The target is an MbcA/ParS/Xre antitoxin family protein from Hydrogenophaga sp.

Target sequence: MPEYWTNARPCQHDVEQMAADTFETEQDAAEWLSRPHPMLNHETPLQMAQTEAGAQRVKALLVATKYGGVI

Starting nanobody (both chains are numbered sequentially): QVQLVESGGGSAQPGGSLRLSCAVSGSTDYIVLAGWFRQAPGKQRELVARIDSILRKINYADSVKGRFTISRDNGWNTVYLQSNSLKPEDSAVYYCNVNALSRTSPEIYNYWGQGTQVTVSS

Predicted structure:
């Protein structure tokens, strides 16, 4: 079901959509999604999003930058 | 757990400068956002300056643009606020704020320092 179907990574799609909604341009979102990050154990957000747990870590970063720090 | 300790506050004359420091310790969590807020008596706490490591952007309140500069060292051990051309309206308690991603869970934690007083004489 998931891995060999064309829509095998629903959590990756969620991460891609959230990044597109967070960054000002699609190019900036794509760059960030494809760059390794220390807080992701030097993996890319797209690599992390191959699992639900990894996708949740990526989503937490995007939520923080979108909504964090303000009372 | 992250602990934040502010320093560098004090009294200044109008047109003077102060450099605030926020020492960040006690955690291996990854800092996502770091910034400075301030609160004057009878007013709500307001954002002064913030570094966003995801968007790679720095934001300033309009009231401090061109006068204040936020920075940090490479290891996020210290976050600074260089406050130039100080005005009496800048008098407030200044708070360091950090949002950090936990090493062990997909949670972002929000940390505040205890604050440092800045007083600019009128």
């Amino acid at each position: 079901m998931p891995e060999y179907w064309t829509n095998a990574r629903p959590c990756q799609h969620d991460v891609e959509q959230m990044a597109a909604d967070t960054f000002e341009t699609e190019q900036d979102a794509a760059e960030w999604l494809s760059r390794p990050h220390p807080m992701l154990n030097h993996e890319t957000p797209l690599q992390m999003a191959q699992t639900e747990a990894g996708a949740q870590r990526v989503k937490a970063l995007l939520v923080a930058t979108k909504y964090g720090g303000v009372i | 757990q992250v602990q934040l300790v502010e320093s560098g506050g004090g009294s200044a004359q109008p047109g003077g400068s102060l450099r605030l420091s926020c020492a960040v310790s006690g955690s291996t969590d990854y800092i996502v956002l770091a910034g400075w807020f301030r609160q004057a008596p009878g007013k709500q706490r307001e954002l002064v300056a913030r570094i966003d490591s995801i968007l790679r952007k720095i934001n300033y309140a309009d009231s401090v643009k061109g006068r204040f500069t936020i920075s940090r060292d490479n290891g996020w051990n210290t976050v600074y606020l260089q406050s130039n051309s100080l005005k009496p309206e800048d008098s407030a308690v200044y708070y360091c704020n950090v949002n950090a991603l936990s090493r062990t869970s997909p949670e972002i934690y929000n940390y505040w320092g205890q604050g440092t007083q800045v007083t600019v004489s009128s």

All structures and outcomes here are computed predictions, and none has been measured in an experiment.

The first design makes the substitution I54L in the nanobody's CDR2, where isoleucine nestles among the target's F23, W32, L61 and T65. Predicted binding is much weaker than for the starting sequence, and no reliable complex emerges. The two side chains are equally large and similarly hydrophobic, so this patch probably depends on isoleucine's shape, with its branch close to the backbone.

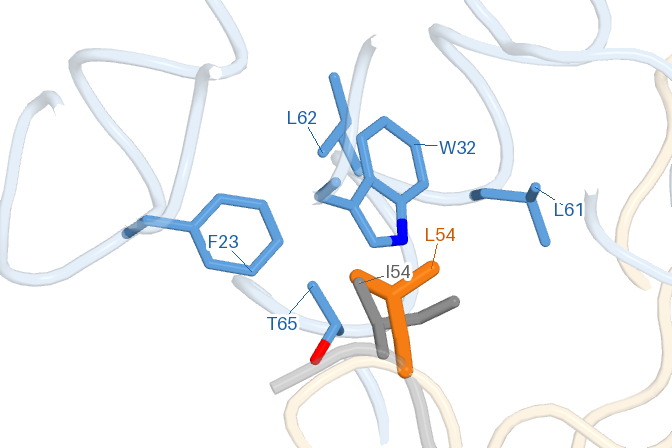
I54L beside target F23, W32, L61 and T65, with the old side chain in gray, the new one in orange and target residues in blue. In every panel, a dashed line is a polar contact in that particular model; the text follows the consensus of the predictions, so the two can differ.

L33V shortens a CDR1 residue that lies against target T65 and G68. This is predicted to be advantageous, and it becomes the best design so far. Valine keeps only the G68 contact, but the binder's V32 now meets A64 and T65, and its framework F37 reaches I71. Binder R56 also moves away from the like-charged target R35. The smaller side chain may let its neighbours settle closer.

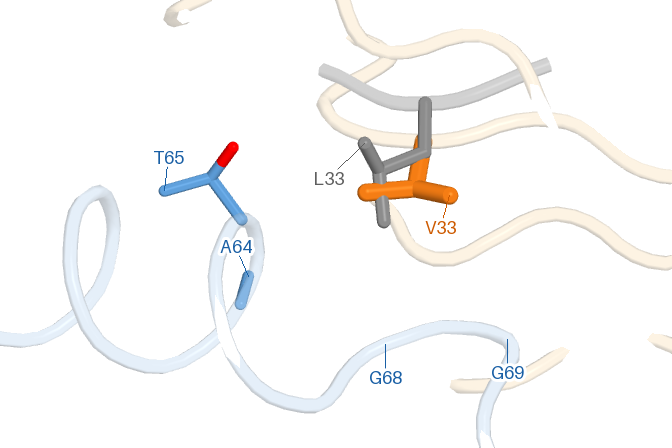
L33V with target A64, T65, G68 and G69.

With V33 in place, V32M+N99Y changes a CDR1 valine touching target A64 and T65 and a CDR3 asparagine touching G68. The result is expected to be a far weaker binder, with no dependable docking. Both replacements are larger and could crowd the end of the target helix, though either might be responsible.

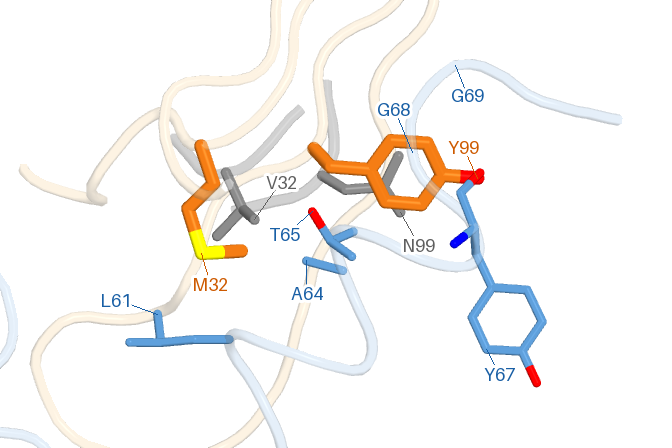
V32M+N99Y near target A64, T65, Y67 and G68.

T104H+I108F alters two CDR3 positions: T104 only grazes target R57, while I108 rests on A60 and A64. Predicted binding is weaker. The histidine finds no lasting partner, and the phenylalanine keeps both alanine contacts and adds L61. The contacts do not explain the loss, but they show that touching more of the target need not help.

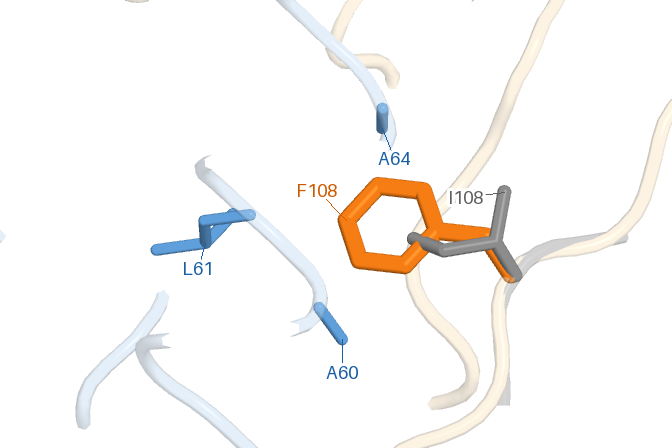
I108F against target A60, L61 and A64.

V32W+V33H replaces the adjacent CDR1 valines, which cover target A64 and T65, and G68, respectively. The pair is predicted to be highly damaging, and the binder cannot be placed with confidence. A plausible reading is that two rings need more room than this close approach to the target backbone allows.

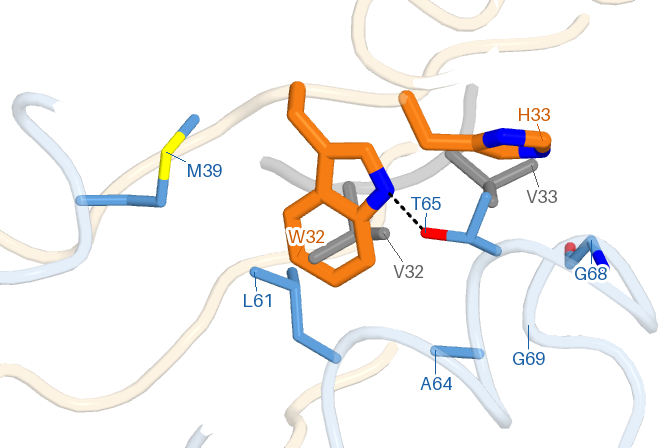
V32W+V33H facing target L61, A64, T65 and G68.

R50L substitutes the CDR2 arginine that hydrogen bonds to the backbone of target T65 and G68. Predicted binding becomes much weaker. Leucine still touches G68 but has no side-chain donors. Binder F37 also loses I71, and binder R56 returns to the vicinity of R35. Backbone carbonyls at the end of a helix often lack partners, and arginine is probably valuable because it supplies one.

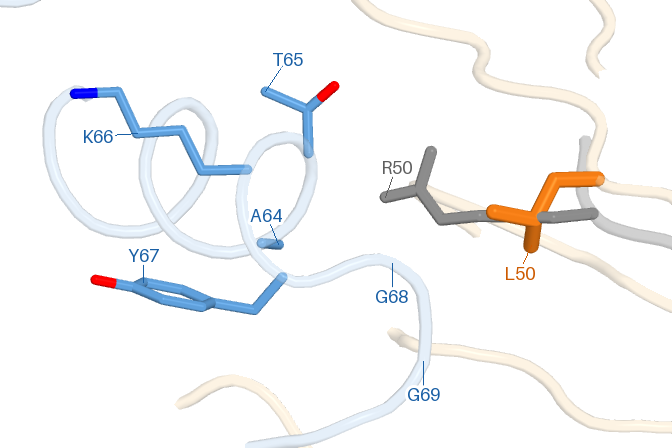
R50L beside target T65, K66, Y67 and G68.

In V33P+N97L, the CDR1 valine contacts target G68 and the asparagine at the base of CDR3 just brushes G69. This design is expected to be a much weaker binder and yields no trustworthy complex. Proline removes a backbone NH and may distort the end of CDR1, but the leucine's effect cannot be separated from it.

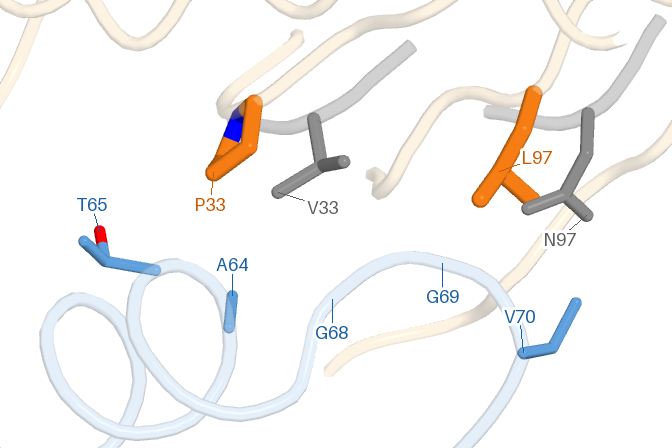
V33P+N97L near target T65, G68, G69 and V70.

L101I+S105K involves a CDR3 leucine lying against target R57 and L61 and a serine that makes a backbone hydrogen bond with R57. Predicted binding is weaker. The new residues keep those same interactions, so the contacts offer no clear cause. Isoleucine may fit less well, or lysine's positive charge may be unwelcome near R57.

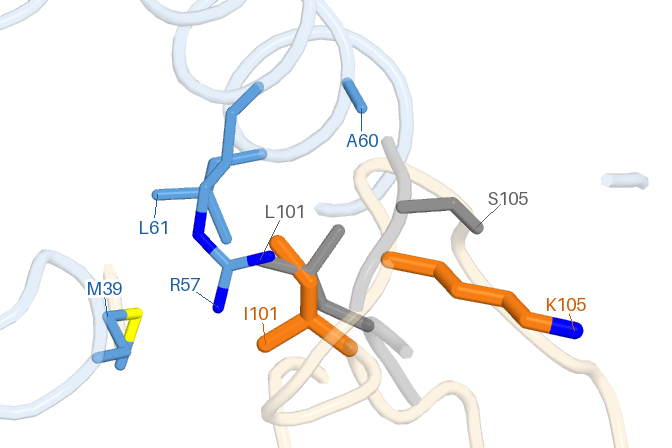
L101I+S105K with target M39, R57, A60 and L61.

N97S+L101Q changes the asparagine at the edge of target G69 and, again, the leucine against R57 and L61. The combination is predicted to be very damaging, leaving the binding mode unresolved. Putting a polar amide against hydrophobic L61 is a likely cost, although N97S could contribute.

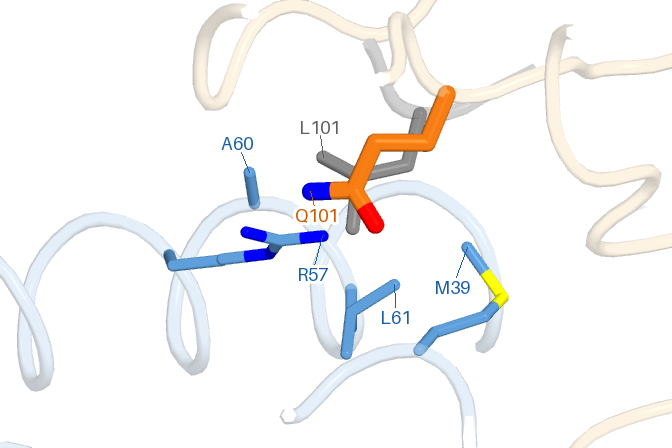
L101Q near target M39, R57, A60 and L61.

V33L+S105A restores the original leucine in place of the valine touching target G68, and trims the serine whose backbone bonds to R57. This is expected to be a weaker binder. A105 retains the backbone bond and L33 regains T65. However, binder V32 loses A64 and T65, R50 loses its bond to the T65 backbone, and R56 comes up against target R35. Much of this undoes what L33V achieved, which points toward the leucine without clearing S105A.

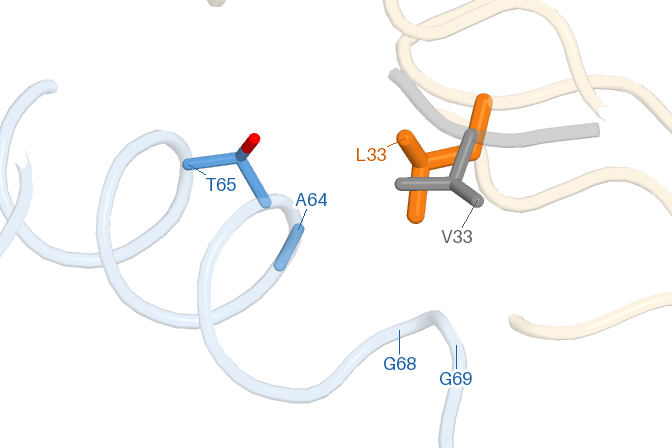
V33L with target A64, T65, G68 and G69.

V33L+L55Q pairs the same reversion over G68 with a substitution in CDR2, where L55 touches target T22 and F23. Predicted binding is stronger, making this the best design so far. Q55 stays against F23 while touching and hydrogen bonding to T65. L33 contacts A64 and G68, and binder I54 gains a backbone hydrogen bond with target W32. Binder V32 again loses its contacts, F37 loses G69, and R56 sits against R35.

Since leucine at 33 fared worse than valine earlier, glutamine is the likelier source of the gain, though it is not tested alone. Its methylene groups can lie against an aromatic ring while its amide engages a threonine.

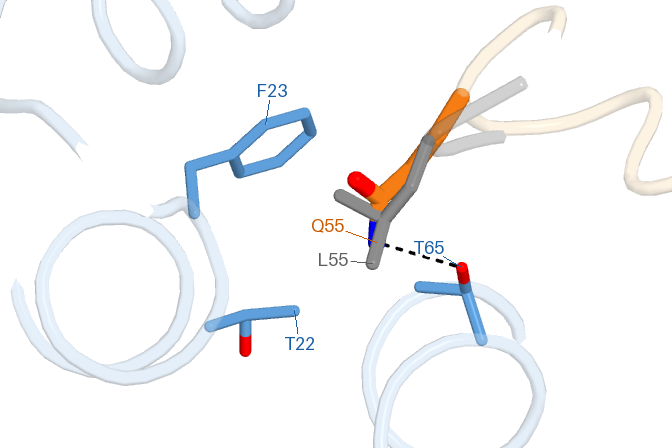
L55Q beside target T22, F23 and T65.

On this L33, Q55 background comes I54L+R56V. I54 contacts target W32, L61 and T65, and R56 lies against the similarly charged R35. Predicted binding is far weaker, with no convincing docked structure. I54L did the same by itself, so it is probably enough to explain the outcome, and any benefit from removing the charge would be hidden.

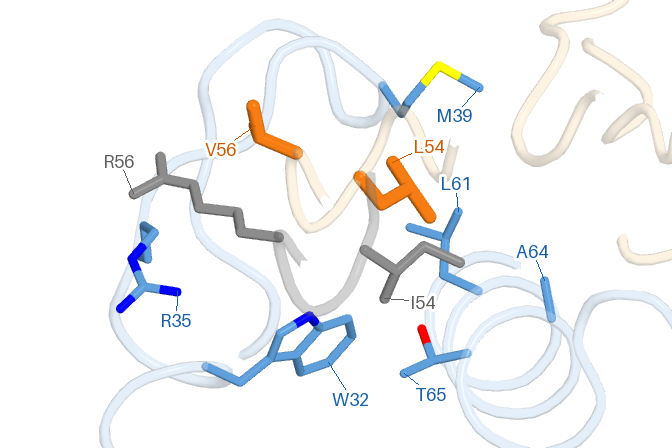
I54L+R56V near target W32, R35, L61 and T65.

Y30N+P106A replaces a CDR1 tyrosine resting on target P38 and M39 and a CDR3 proline resting on Q56 and R57. The pair is predicted to be advantageous, and both substitutions carry forward in the best design so far. N30 only skims M39, A106 keeps the proline's partners, and binder V32 now reaches L61. Smaller side chains or a less constrained CDR3 may let the loops seat better, but neither substitution can be credited individually.

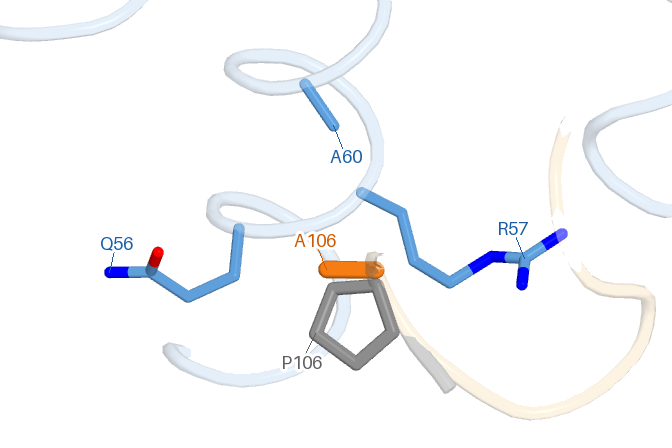
P106A with target Q56, R57 and A60.

A106N then enlarges the new alanine, which contacts target Q56 and R57. The design is expected to be a much weaker binder. Asparagine hydrogen bonds to R57 and touches A60, but the whole nanobody shifts. Binder D52 and Q55 both lose their hydrogen bonds to T65, and V32 trades L61 for A64. The bond gained in CDR3 seems to come at the expense of more useful ones in CDR2.

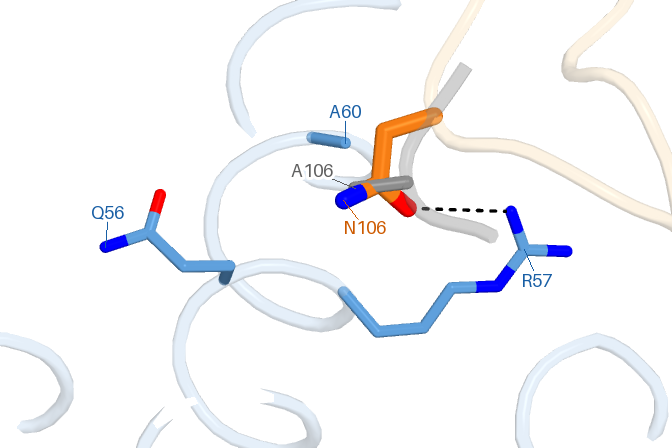
A106N against target Q56, R57 and A60.

L33G+Q55E removes the CDR1 side chain covering target G68 and swaps the glutamine that touches F23 and bonds to T65 for an acid. Predicted binding is much weaker. G33 makes no consistent contact, and E55 remains against F23 and T65 without the hydrogen bond. Lost packing and a charged group that cannot donate a hydrogen bond could each be costly.

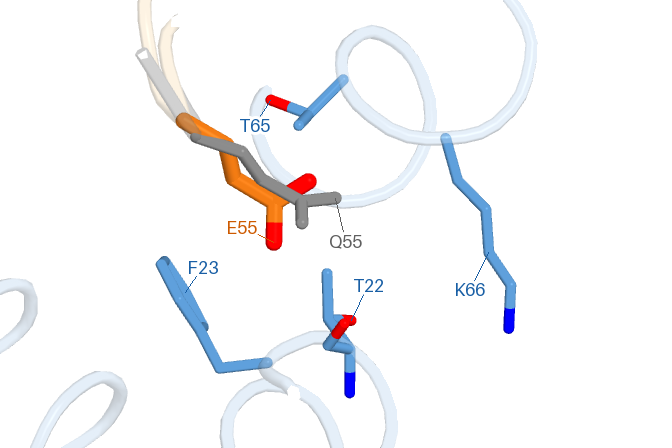
Q55E beside target T22, F23, T65 and K66.

D29E+L33P makes two CDR1 substitutions, at an aspartate on the fringe of target P38 and M39 and at the leucine over G68. These are predicted to be severely damaging, and no credible complex forms. Both designs with proline at 33 have now ended this way, which casts suspicion on it, although each carries another substitution.

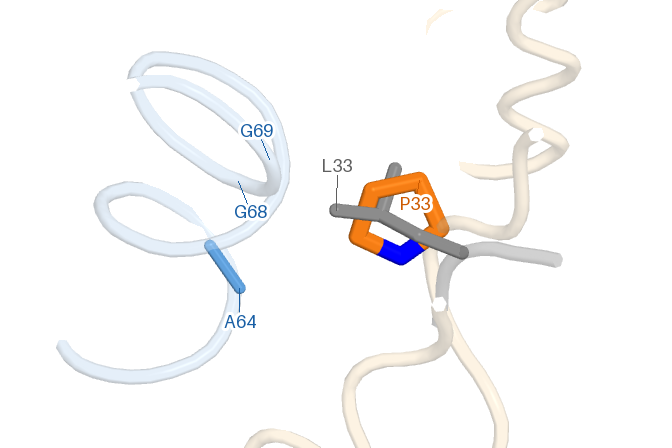
L33P near target A64, G68 and G69.

R56P replaces the CDR2 arginine that sits near the target's positive R35. The substitution is predicted to be tolerated, with binding about unchanged, and it is not carried forward. Proline has no stable target contact. Elsewhere, binder D29 meets P38, while K57 and N110 hydrogen bond to the backbone of T65 and V70, respectively. The charge repulsion may be minor, or proline may offset the relief with a cost of its own.

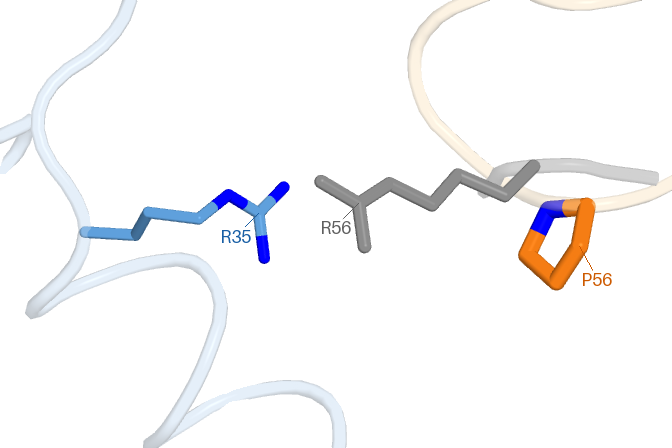
R56P with target R35.

Q55N+A106S shortens the glutamine that touches target F23 and bonds to T65, and adds a hydroxyl to the alanine against Q56 and R57. The result is expected to be a far weaker binder, and its placement on the target is uncertain. Asparagine may be too short to reach T65, and serine may share the difficulty of the earlier polar residue at 106, but the two effects are not separated.

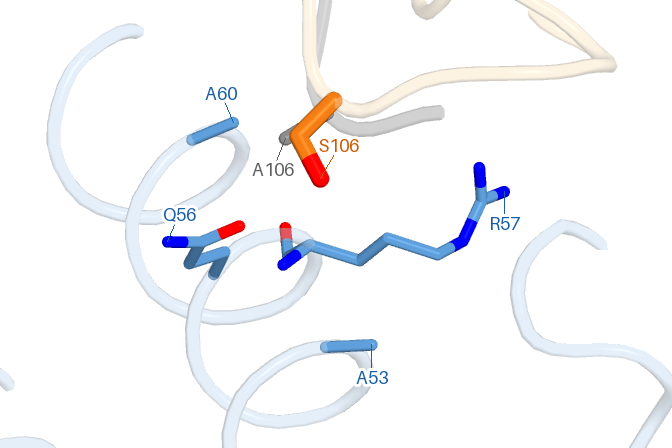
Q55N+A106S, showing position 106 near target A53, Q56, R57 and A60.

The best design overall is the one produced by Y30N+P106A. It differs from the starting nanobody by Y30N+L55Q+P106A, with position 33 back at leucine. Its interface is modelled with confidence, and its predicted binding is much stronger than at the start.

Final sequence: QVQLVESGGGSAQPGGSLRLSCAVSGSTDNIVLAGWFRQAPGKQRELVARIDSIQRKINYADSVKGRFTISRDNGWNTVYLQSNSLKPEDSAVYYCNVNALSRTSAEIYNYWGQGTQVTVSS

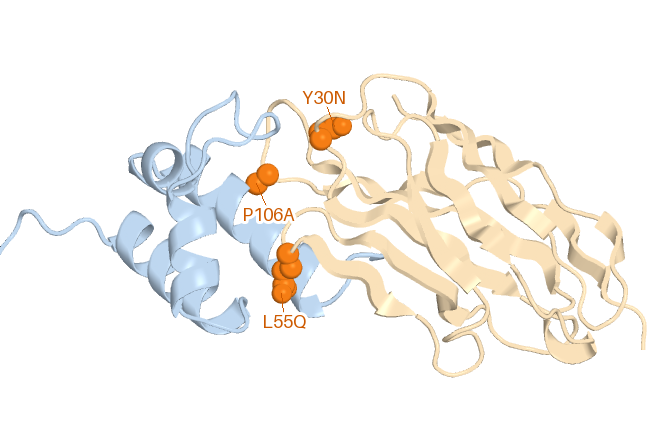
The whole final complex, with the target in pale blue, the binder in pale orange and the side chains that differ from the start as orange spheres.

For this target, the predictions favor a binder that lies closely along the helix from Q56 to T65 and continues onto the tail beyond it. In CDR2, they favor isoleucine at 54 against target W32, M39, L61 and T65, where even leucine is a poor substitute. Around it they favor hydrogen bonding groups: R50 for the G68 backbone, and D52 and Q55 for T65, with the glutamine also covering F23. Position 56 appears less demanding.

In CDR3, the favored arrangement has aliphatic L101 against target M39, R57 and L61, and I108 over A60 and A64. Binder S102 and S105 make backbone hydrogen bonds with R57, N99 bonds to the V70 backbone, and position 106 holds a compact nonpolar residue such as alanine. In CDR1, valine at 32 and valine or leucine at 33 suit the surface from L61 to G68, and position 30 does not need an aromatic ring.

The clearest things to avoid, according to the predictions, are I54L, R50L and A106N, each very damaging alone. Evidence from paired substitutions also argues, less firmly, against bulky residues at 32, histidine, proline or glycine at 33, an acid or a shorter amide at 55, and a polar side chain at 101.